Client: The target is a thioredoxin from Bacteroidota: MKKILFLLLTVFTVSTACSHTPKSSVEVAQAEGSKVIHLTEAEFLQKVYDYKKNPDEWVFAGDKPAIVDFYATWCGPCRQVAPILEELAKEYDGKIVIYKIDTDKEQGLAAAFGIRSIPTILFIPQQGKPQVAQGALPKEELKKAIDEFLLGGK

The starting binder is this nanobody: QVQLVESGGGLVQAGGSLRLSCTASGRTSGLATMAWFRQAPGKERDRVSAINLGSGRTWYHDSVKGRFTISRDNAKNTVYLQMNSLKPEDTAVYYCAASRTIMPEKESDYQYWGQGTQVTVSS

A model of the two together, with the target as the first chain:
């Protein structure tokens, strides 16, 4: 756990979901079966952390552990990690939520978090402070972080 | 794995200045914050100053505010602590620390530590 060290890669995808769940689309903004949710700054403040209201204290707004992928469309390494995050979002559906944020569109949010390279991946436990990873991690390393830091720290 | 190496400590008269440096090496991508801690004889190790490596936002303990300045050179993976108007109570071993945690505060939020550099301020 102390060696969650990271190299960065992500890419953007899209999709849509399930037959009779009435409003799951809010938490899963999908096209083509994607479970990774794209966020604007306004949605990040609401669903993750309102850093304007709580600038000096981490206050998580979510009800499940989360991953946030800071990316840009021109970023090759970002595109390599994106399918891995899509797989994990499906595999851990109901246990964690995976978000992505386009740093070119959400420049204020990226600046507020001091994003200086992409992809940057934020691991947000239900309790406690998030940890940052940079770089394209293989799926096994991402699963280890999910299992041990997000889900297993009990 | 990250290694931190401090330099710039030494003996100085009260009212003098010193500049500490800390260079990070190894897997430094993903470090979010670097900080200086100090431990005076018989006291616990306390955070003196911190800097967010991305945004440049800084934090200072009240006892050093206005006298110490933390800065960074990301190209060199180095942070500095400029210590002005030094007092005998600033005498301590100064440690560089680095963290991958968002908004780190307490010692346990920092995963990587230097060996420390002695600062001694004589009256």
């Amino acid at each position: 756990m102390k060696k969650i060290l990271f190299l960065l890669l992500t890419v953007f995808t899209v999709s849509t979901a399930c037959s009779h769940t009435p409003k799951s689309s809010v938490e899963v903004a999908q096209a083509e079966g994607s479970k990774v949710i794209h966020l604007t700054e306004a949605e990040f403040l609401q669903k993750v952390y309102d850093y304007k209201k709580n600038p000096d204290e981490w206050v998580f707004a979510g009800d499940k552990p989360a991953i946030v992928d800071f990316y840009a469309t021109w970023c090759g390494p970002c595109r390599q990690v994106a399918p891995i995050l899509e797989e994990l979002a499906k595999e851990y559906d109901g246990k964690i939520v995976i978000y992505k944020i386009d740093t070119d569109k959400e420049q204020g949010l990226a600046a507020a978090f001091g994003i200086r390279s992409i992809p940057t991946i934020l691991f947000i436990p239900q309790q406690g402070k998030p940890q940052v990873a940079q770089g394209a991690l293989p799926k096994e390393e991402l699963k280890k972080a999910i299992d041990e830091f997000l889900l297993g720290g009990k | 794995q990250v290694q931190l190496v401090e330099s710039g400590g030494g003996l100085v008269q009260a009212g003098g200045s010193l500049r500490l440096s800390c260079t990070a090496s190894g897997r430094t991508s993903g470090l979010a914050t670097m900080a200086w801690f100090r431990q005076a004889p018989g006291k616990e190790r306390d955070r003196v100053s911190a800097i967010n490596l991305g945004s440049g936002r800084t934090w200072y303990h009240d006892s050093v505010k206005g006298r110490f300045t933390i800065s960074r050179d990301n190209a060199k993976n180095t942070v500095y602590l400029q210590m002005n108007s030094l007092k005998p109570e600033d005498t301590a071993v100064y440690y560089c620390a680095a963290s991958r945690t968002i908004m780190p505060e307490k010692e346990s939020d920092y995963q990587y530590w230097g060996q420390g550099t002695q600062v001694t301020v004589s009256s």

Where do they meet?

Consultant: All structures and outcomes here are predicted, not measured. Numbering runs sequentially along each chain, not by an antibody scheme.

The nanobody's CDR3 loop lies along target residues Lys129 to Val132, making backbone hydrogen bonds, while binder Met103 rests against target Tyr49, Glu57 and Trp58. The CDR1 backbone bonds to target Arg116 and Gln134, and CDR2 reaches Arg116 and Asp56.

Client: The first design changes binder Ser29 to Gly in CDR1 and Arg57 to Lys in CDR2. Ser29 grazes target Gln134, and Arg57 forms a salt bridge with target Asp56. What happens?

Consultant: The pair is expected to enhance affinity, so it becomes the current lead. Gly29 still grazes Gln134, and Lys57 has no steady partner in this model, so the contacts don't explain the gain.

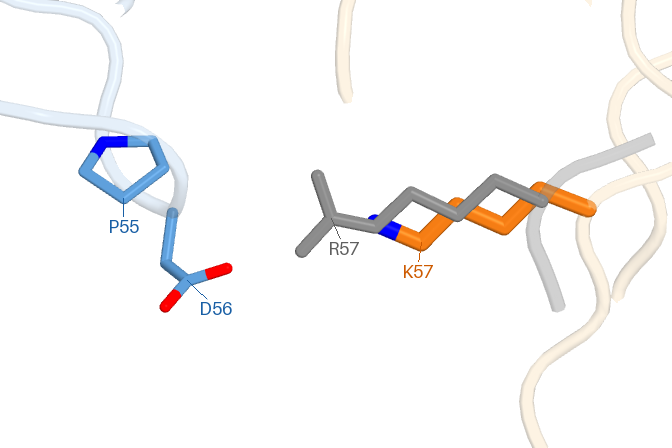
Arg57 to Lys near target Pro55 and Asp56, with the old side chain gray, the new one orange and target residues blue. These views use one predicted model apiece and draw its polar contacts as dashes; the text counts only contacts that most of the models share.

Client: On that lead, what about Gly30 to Ser with Ile102 to Pro? The Gly30 backbone bonds to target Gln134. Ile102 packs against target Leu122, Pro130 and Val132, and pairs backbones with Pro130.

Consultant: Expect a large reduction in affinity. No reliable binding pose emerges. Proline lacks the amide hydrogen that backbone pairing can require, which makes it a plausible cause, though Ser30 may contribute.

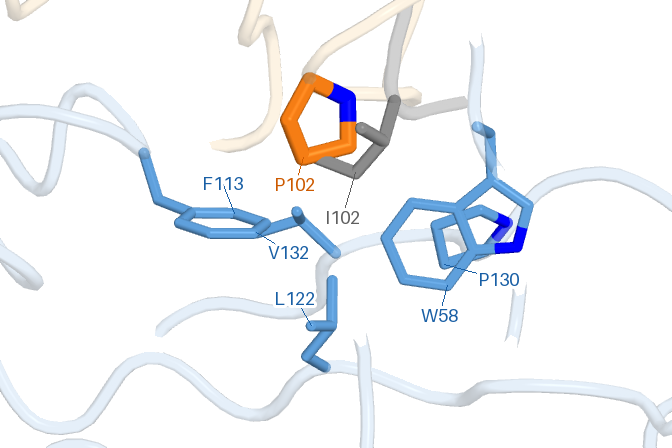
Ile102 to Pro among target Trp58, Phe113, Leu122, Pro130 and Val132.

Client: Suppose Gly30, with its bond to Gln134, goes to Lys, and Ser55, which brushes target Gly114 from CDR2, goes to Gly?

Consultant: That is expected to reduce affinity sharply. The nanobody cannot be placed with confidence. A long, charged side chain may fit poorly at position 30, or the added glycine may loosen CDR2.

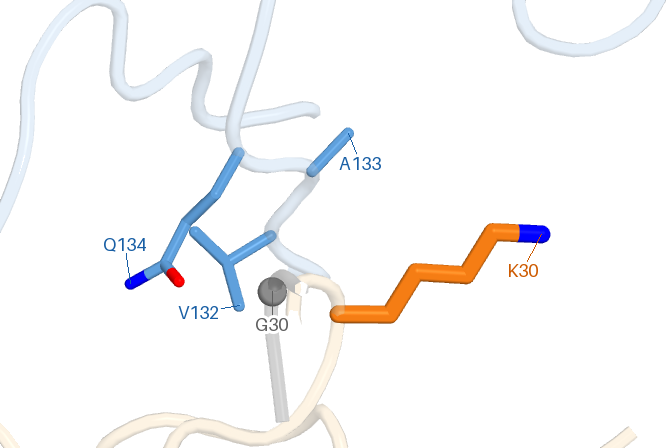
Gly30 to Lys beside target Val132, Ala133 and Gln134.

Client: And Gly30 to Leu with Ser55 to Ala, at those same contacts with Gln134 and Gly114?

Consultant: Affinity is expected to fall. Leu30 loses the Gln134 bond and only skims target Val132 and Ala133, while Ala55 skims Ala111 and Gly114. Binder Gly29 now pairs backbones with Gln134 and Arg100 packs against target Gln131, but Ile102 leaves Val132. A side chain at position 30 may force its surroundings to rearrange.

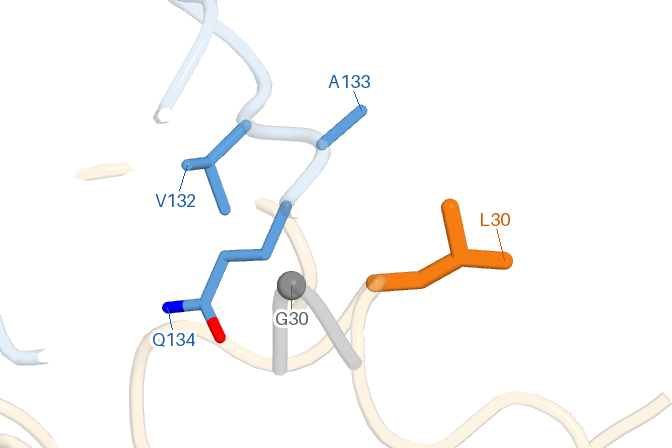
Gly30 to Leu beside target Val132, Ala133 and Gln134.

Client: Next come Leu31 to Glu and Asp109 to Leu. The Leu31 backbone bonds to target Arg116, and Asp109 in CDR3 makes a salt bridge with target Lys129.

Consultant: Together they are expected to reduce affinity greatly, and the complex has no dependable pose. Leucine cannot pair charges with Lys129, which is a likely cost, but the new charge in CDR1 could also matter.

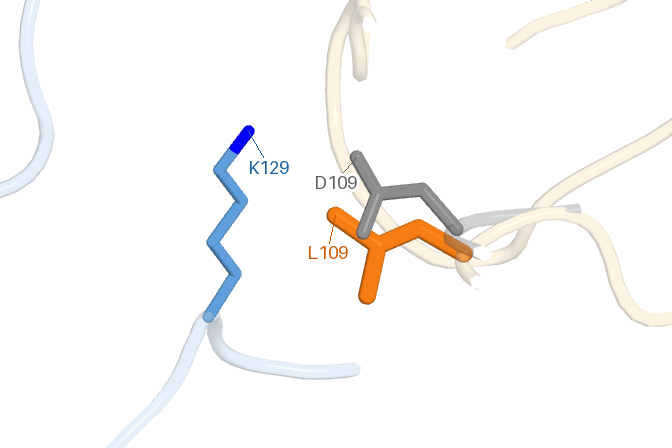
Asp109 to Leu near target Lys129, overlaid on the earlier design's pose.

Client: How about Gly54 to Asp in CDR2 and Gln111 to Asp in CDR3? Gly54 lightly touches target Gly114 and Arg116, and Gln111 just reaches target Gln131.

Consultant: The prediction is much lower affinity, with no settled arrangement of the chains. An acid near Arg116 sounds attractive, but position 54 may need glycine's small size or backbone freedom. The share due to Asp111 is unknown.

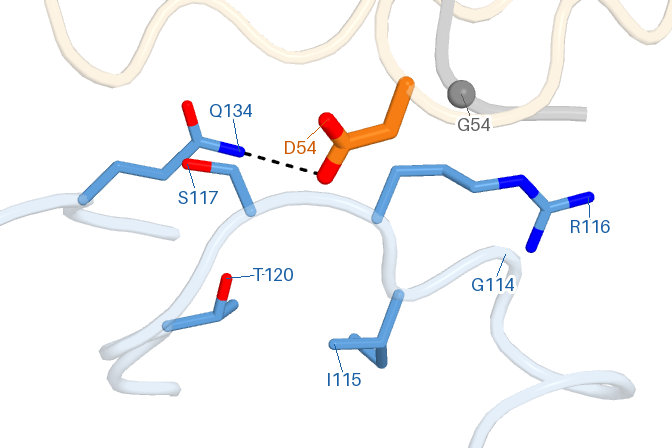
Gly54 to Asp with target Gly114, Ile115, Arg116 and Ser117.

Client: What of Ala32 to Tyr with Ile102 to Val? Ala32 in CDR1 has no steady contact, while Ile102 sits against target Leu122, Pro130 and Val132.

Consultant: This design is expected to enhance affinity, and both substitutions join the current lead. Tyr32 hydrogen-bonds to the backbone of target Phe113 and packs against Val132. Val102 keeps the packing and backbone bond with Pro130, giving up Leu122 and Val132. Binder Leu53 also regains packing against Arg116, and Thr101 gains a bond to target Gln131. Tyrosine plausibly fills unused space, though neither substitution is tested alone.

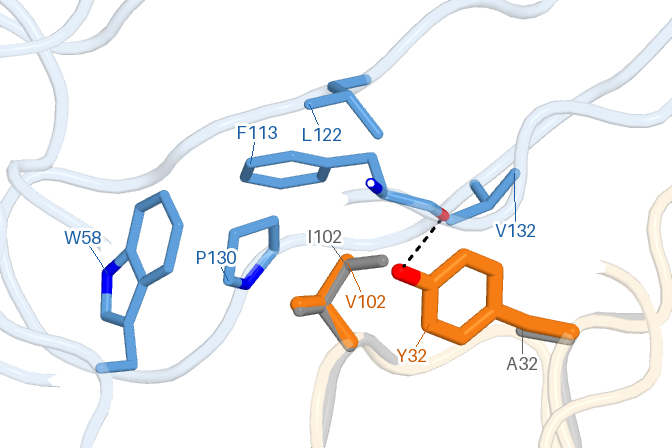
Ile102 to Val and Ala32 to Tyr among target Trp58, Phe113, Leu122, Pro130 and Val132.

Client: From there, take Arg100 to His and Pro104 to Gln, both in CDR3. Arg100 pairs backbones with target Val132, and Pro104 grazes Lys129.

Consultant: A steep drop in affinity is expected, and no trustworthy pose remains. Pro104 touches little, so it may serve by shaping the loop, although histidine could equally disturb the backbone pairing.

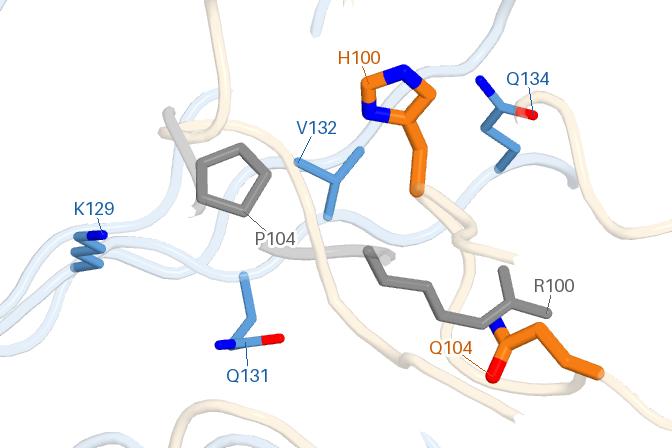
Arg100 to His and Pro104 to Gln with target Lys129, Gln131, Val132 and Gln134.

Client: What if Arg27 goes to Thr and Asp109 to Phe? Arg27 in CDR1 has no steady partner, and Asp109 has its salt bridge to Lys129.

Consultant: Those are expected to reduce affinity severely. The binding geometry becomes uncertain. As with leucine, a hydrophobic residue at 109 removes the countercharge for Lys129, which may be the common cause.

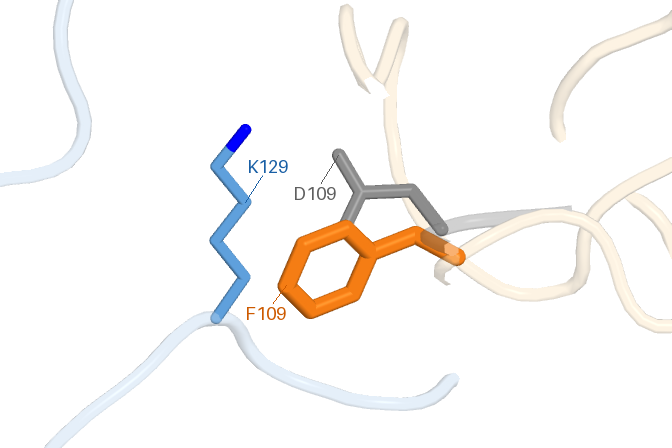
Asp109 to Phe near target Lys129, overlaid on the earlier design's pose.

Client: Consider Ser55 to Lys with Pro104 to Gly. Ser55 brushes target Ala111 and Gly114, and Pro104 brushes Lys129.

Consultant: Expected affinity is far below the current lead's. There is no convincing pose to inspect, but trading rigid proline for flexible glycine could unsettle CDR3, and lysine may be too long for position 55.

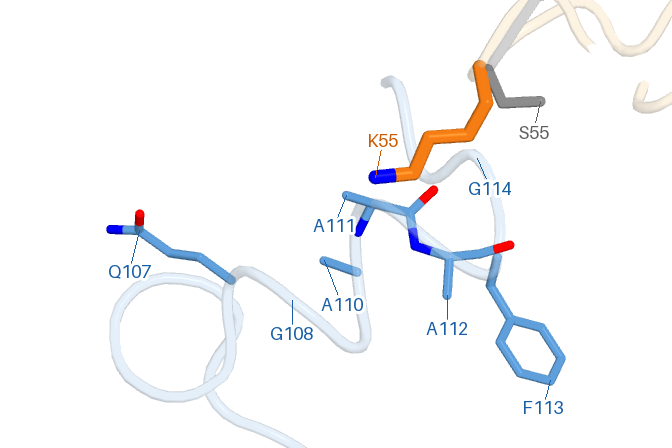
Ser55 to Lys near target Ala111, Phe113 and Gly114, overlaid on the earlier design's pose.

Client: Within CDR1, how do Gly29 to Phe and Tyr32 to His fare? Gly29 skims target Arg116, Ser117 and Gln134. Tyr32 bonds to Phe113 and lies against Val132.

Consultant: They are expected to reduce affinity by a wide margin. Phe29 packs against Gln134, but His32 hardly reaches Phe113 or Val132, and binder Thr101 loses its Gln131 bond. Histidine is probably too short to do tyrosine's job.

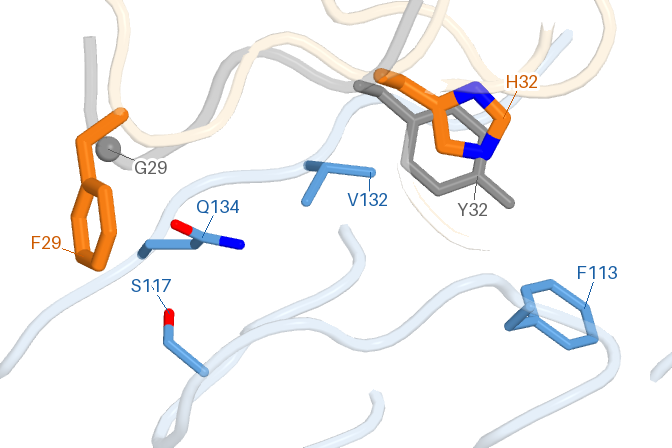
Tyr32 to His and Gly29 to Phe with target Phe113, Ser117, Val132 and Gln134.

Client: And Tyr32 to Ile with Gly54 to Gln? Tyr32 has those Phe113 and Val132 contacts, and Gly54 just meets Gly114 and Arg116.

Consultant: Here too, a large loss of affinity is expected. Ile32 retains Val132 packing but not the Phe113 bond. Gln54 packs against Gly114 and Arg116 and hydrogen-bonds to the latter, yet binder Leu31 and Leu53 lose their hold on Arg116, and Thr101 loses Gln131. The new contacts seem to displace more useful ones.

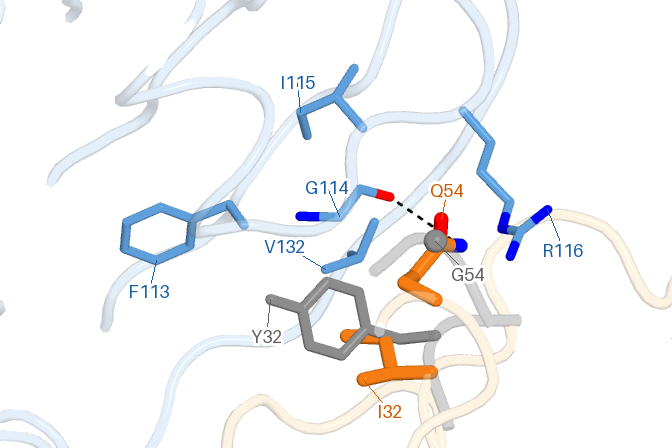
Gly54 to Gln and Tyr32 to Ile with target Phe113, Gly114, Arg116 and Val132.

Client: What about Lys57 to Arg with Met103 to Pro? In the current lead, Lys57 forms a salt bridge with target Asp56. Met103 rests on target Tyr49, Asp56, Glu57 and Trp58, and its backbone bonds to Lys129.

Consultant: This combination is expected to reduce affinity heavily, leaving no clear pose. The starting design accommodates Arg57, so suspicion falls on proline, which lacks methionine's reach and constrains the backbone.

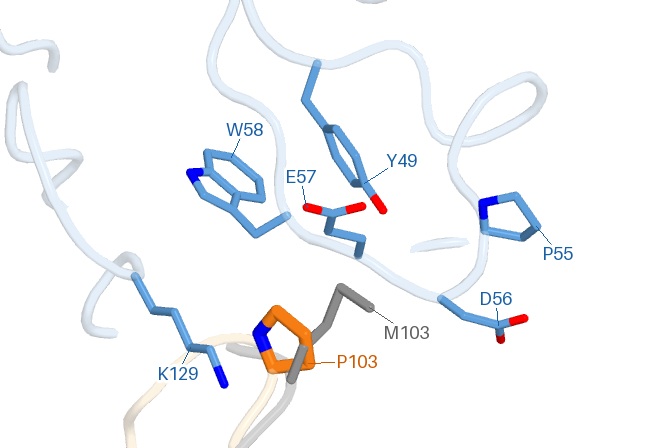
Met103 to Pro near target Tyr49, Glu57, Trp58 and Lys129, overlaid on the earlier design's pose.

Client: Say Met103, on that same patch, goes to His, while Gly54, at the edge of Gly114 and Arg116, goes to Leu?

Consultant: Much weaker binding is expected, and the nanobody finds no reliable placement. Leucine may crowd CDR2, and a polar ring may suit the Trp58 patch less than a flexible hydrophobic chain does.

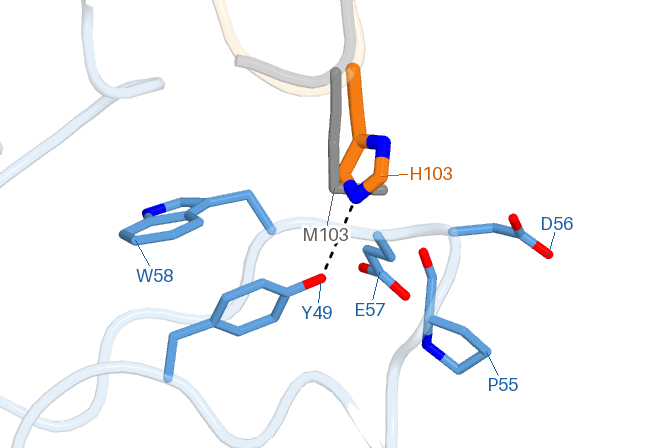
Met103 to His beside target Tyr49, Pro55, Asp56, Glu57 and Trp58.

Client: Then Arg100 to Tyr and Met103 to Gln? Arg100 has its backbone bond to Val132, and Met103 covers the patch around Tyr49 and Trp58.

Consultant: The design is expected to reduce affinity. Tyr100 keeps the backbone bond and packs against Gln131, while Thr101 loses its bond there. Gln103 keeps the Lys129 bond and hydrogen-bonds to target Tyr49 and the backbones of Pro55 and Trp58. Those bonds may not repay the lost packing and the cost of stripping water from an amide.

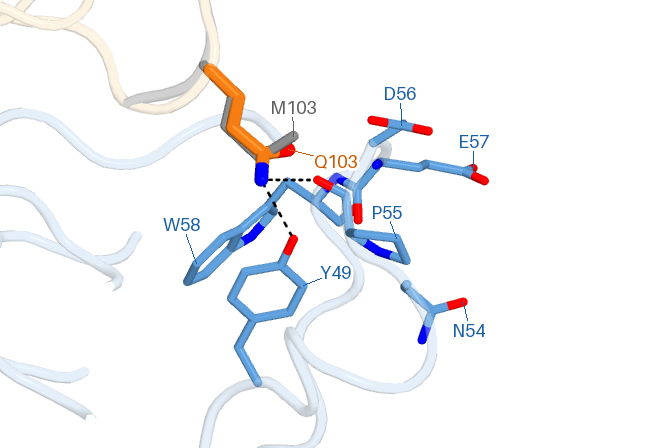
Met103 to Gln beside target Tyr49, Pro55, Glu57 and Trp58.

Client: How about Met103 to Leu with Asp109 to Glu? The old residues contact the Trp58 patch and Lys129, respectively.

Consultant: Enhanced affinity is expected, and both pass into the current lead. Leu103 packs against Glu57 and Trp58 and keeps the backbone bond to Lys129. Glu109 preserves the salt bridge and also packs against that lysine. Each retains its predecessor's chemistry in a shape that may fit better, though the credit can't be divided.

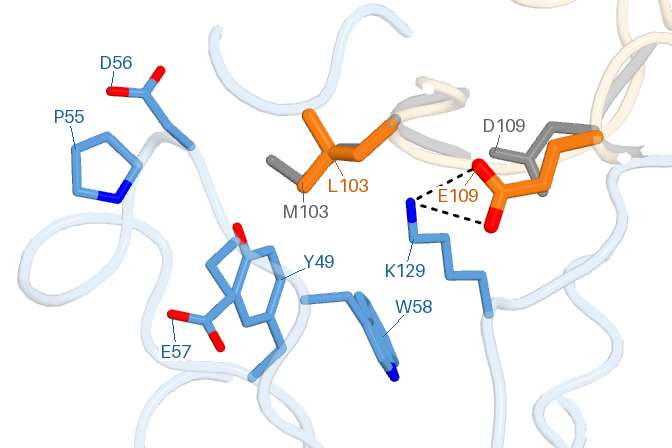
Met103 to Leu and Asp109 to Glu with target Tyr49, Glu57, Trp58 and Lys129.

Client: On that lead, what do Gly29 to His and Thr101 to Ile do? Gly29 skims Arg116, Ser117 and Gln134. Thr101 in CDR3 packs against Lys129 and bonds to Gln131.

Consultant: They are expected to reduce affinity greatly. His29 only grazes Gln134. Ile101 still lies against Lys129 but has no hydroxyl for Gln131. That lost bond may matter, as may bulk at position 29.

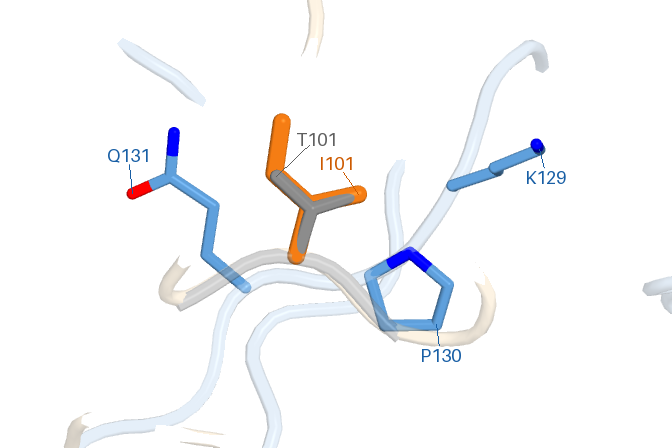
Thr101 to Ile beside target Lys129, Pro130 and Gln131.

Client: Which design comes out best overall?

Consultant: The one carrying Ser29 to Gly, Ala32 to Tyr, Arg57 to Lys, Ile102 to Val, Met103 to Leu and Asp109 to Glu. Its interface is confidently modelled, and its expected affinity is far above the starting design's. Its sequence is: QVQLVESGGGLVQAGGSLRLSCTASGRTGGLYTMAWFRQAPGKERDRVSAINLGSGKTWYHDSVKGRFTISRDNAKNTVYLQMNSLKPEDTAVYYCAASRTVLPEKESEYQYWGQGTQVTVSS

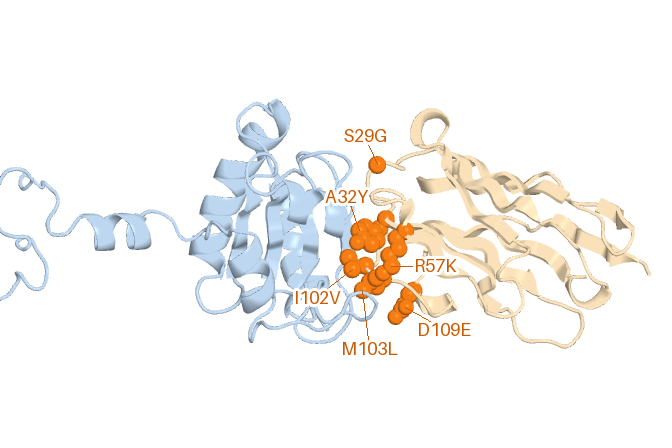
The whole final complex, with the target pale blue, the binder pale orange and side chains that differ from the start as orange spheres.

Client: So what does this target want from a binder?

Consultant: Since substitutions come in pairs, single-position preferences are inferences. The predictions favor a CDR3 whose backbone bonds to target Val132, Pro130 and Lys129 through binder positions 100, 102 and 103. They favor a hydroxyl at 101 for target Gln131, a compact hydrophobic residue at 102 against Trp58, Phe113 and Pro130, leucine at 103 against Glu57 and Trp58, and an acid at 109 for Lys129.

In the other loops, they favor tyrosine at 32, reaching target Phe113 and Val132. Binder Leu53 and the backbones of Thr28 and Leu31 hold target Arg116, while binder Arg27 and Lys57 supply positive charges for target Glu141 and Asp56.

They disfavor bulk at 29, replacing Gly30, Gly54 or Pro104, proline at 102 or 103, polar side chains at 103, and hydrophobic ones at 109.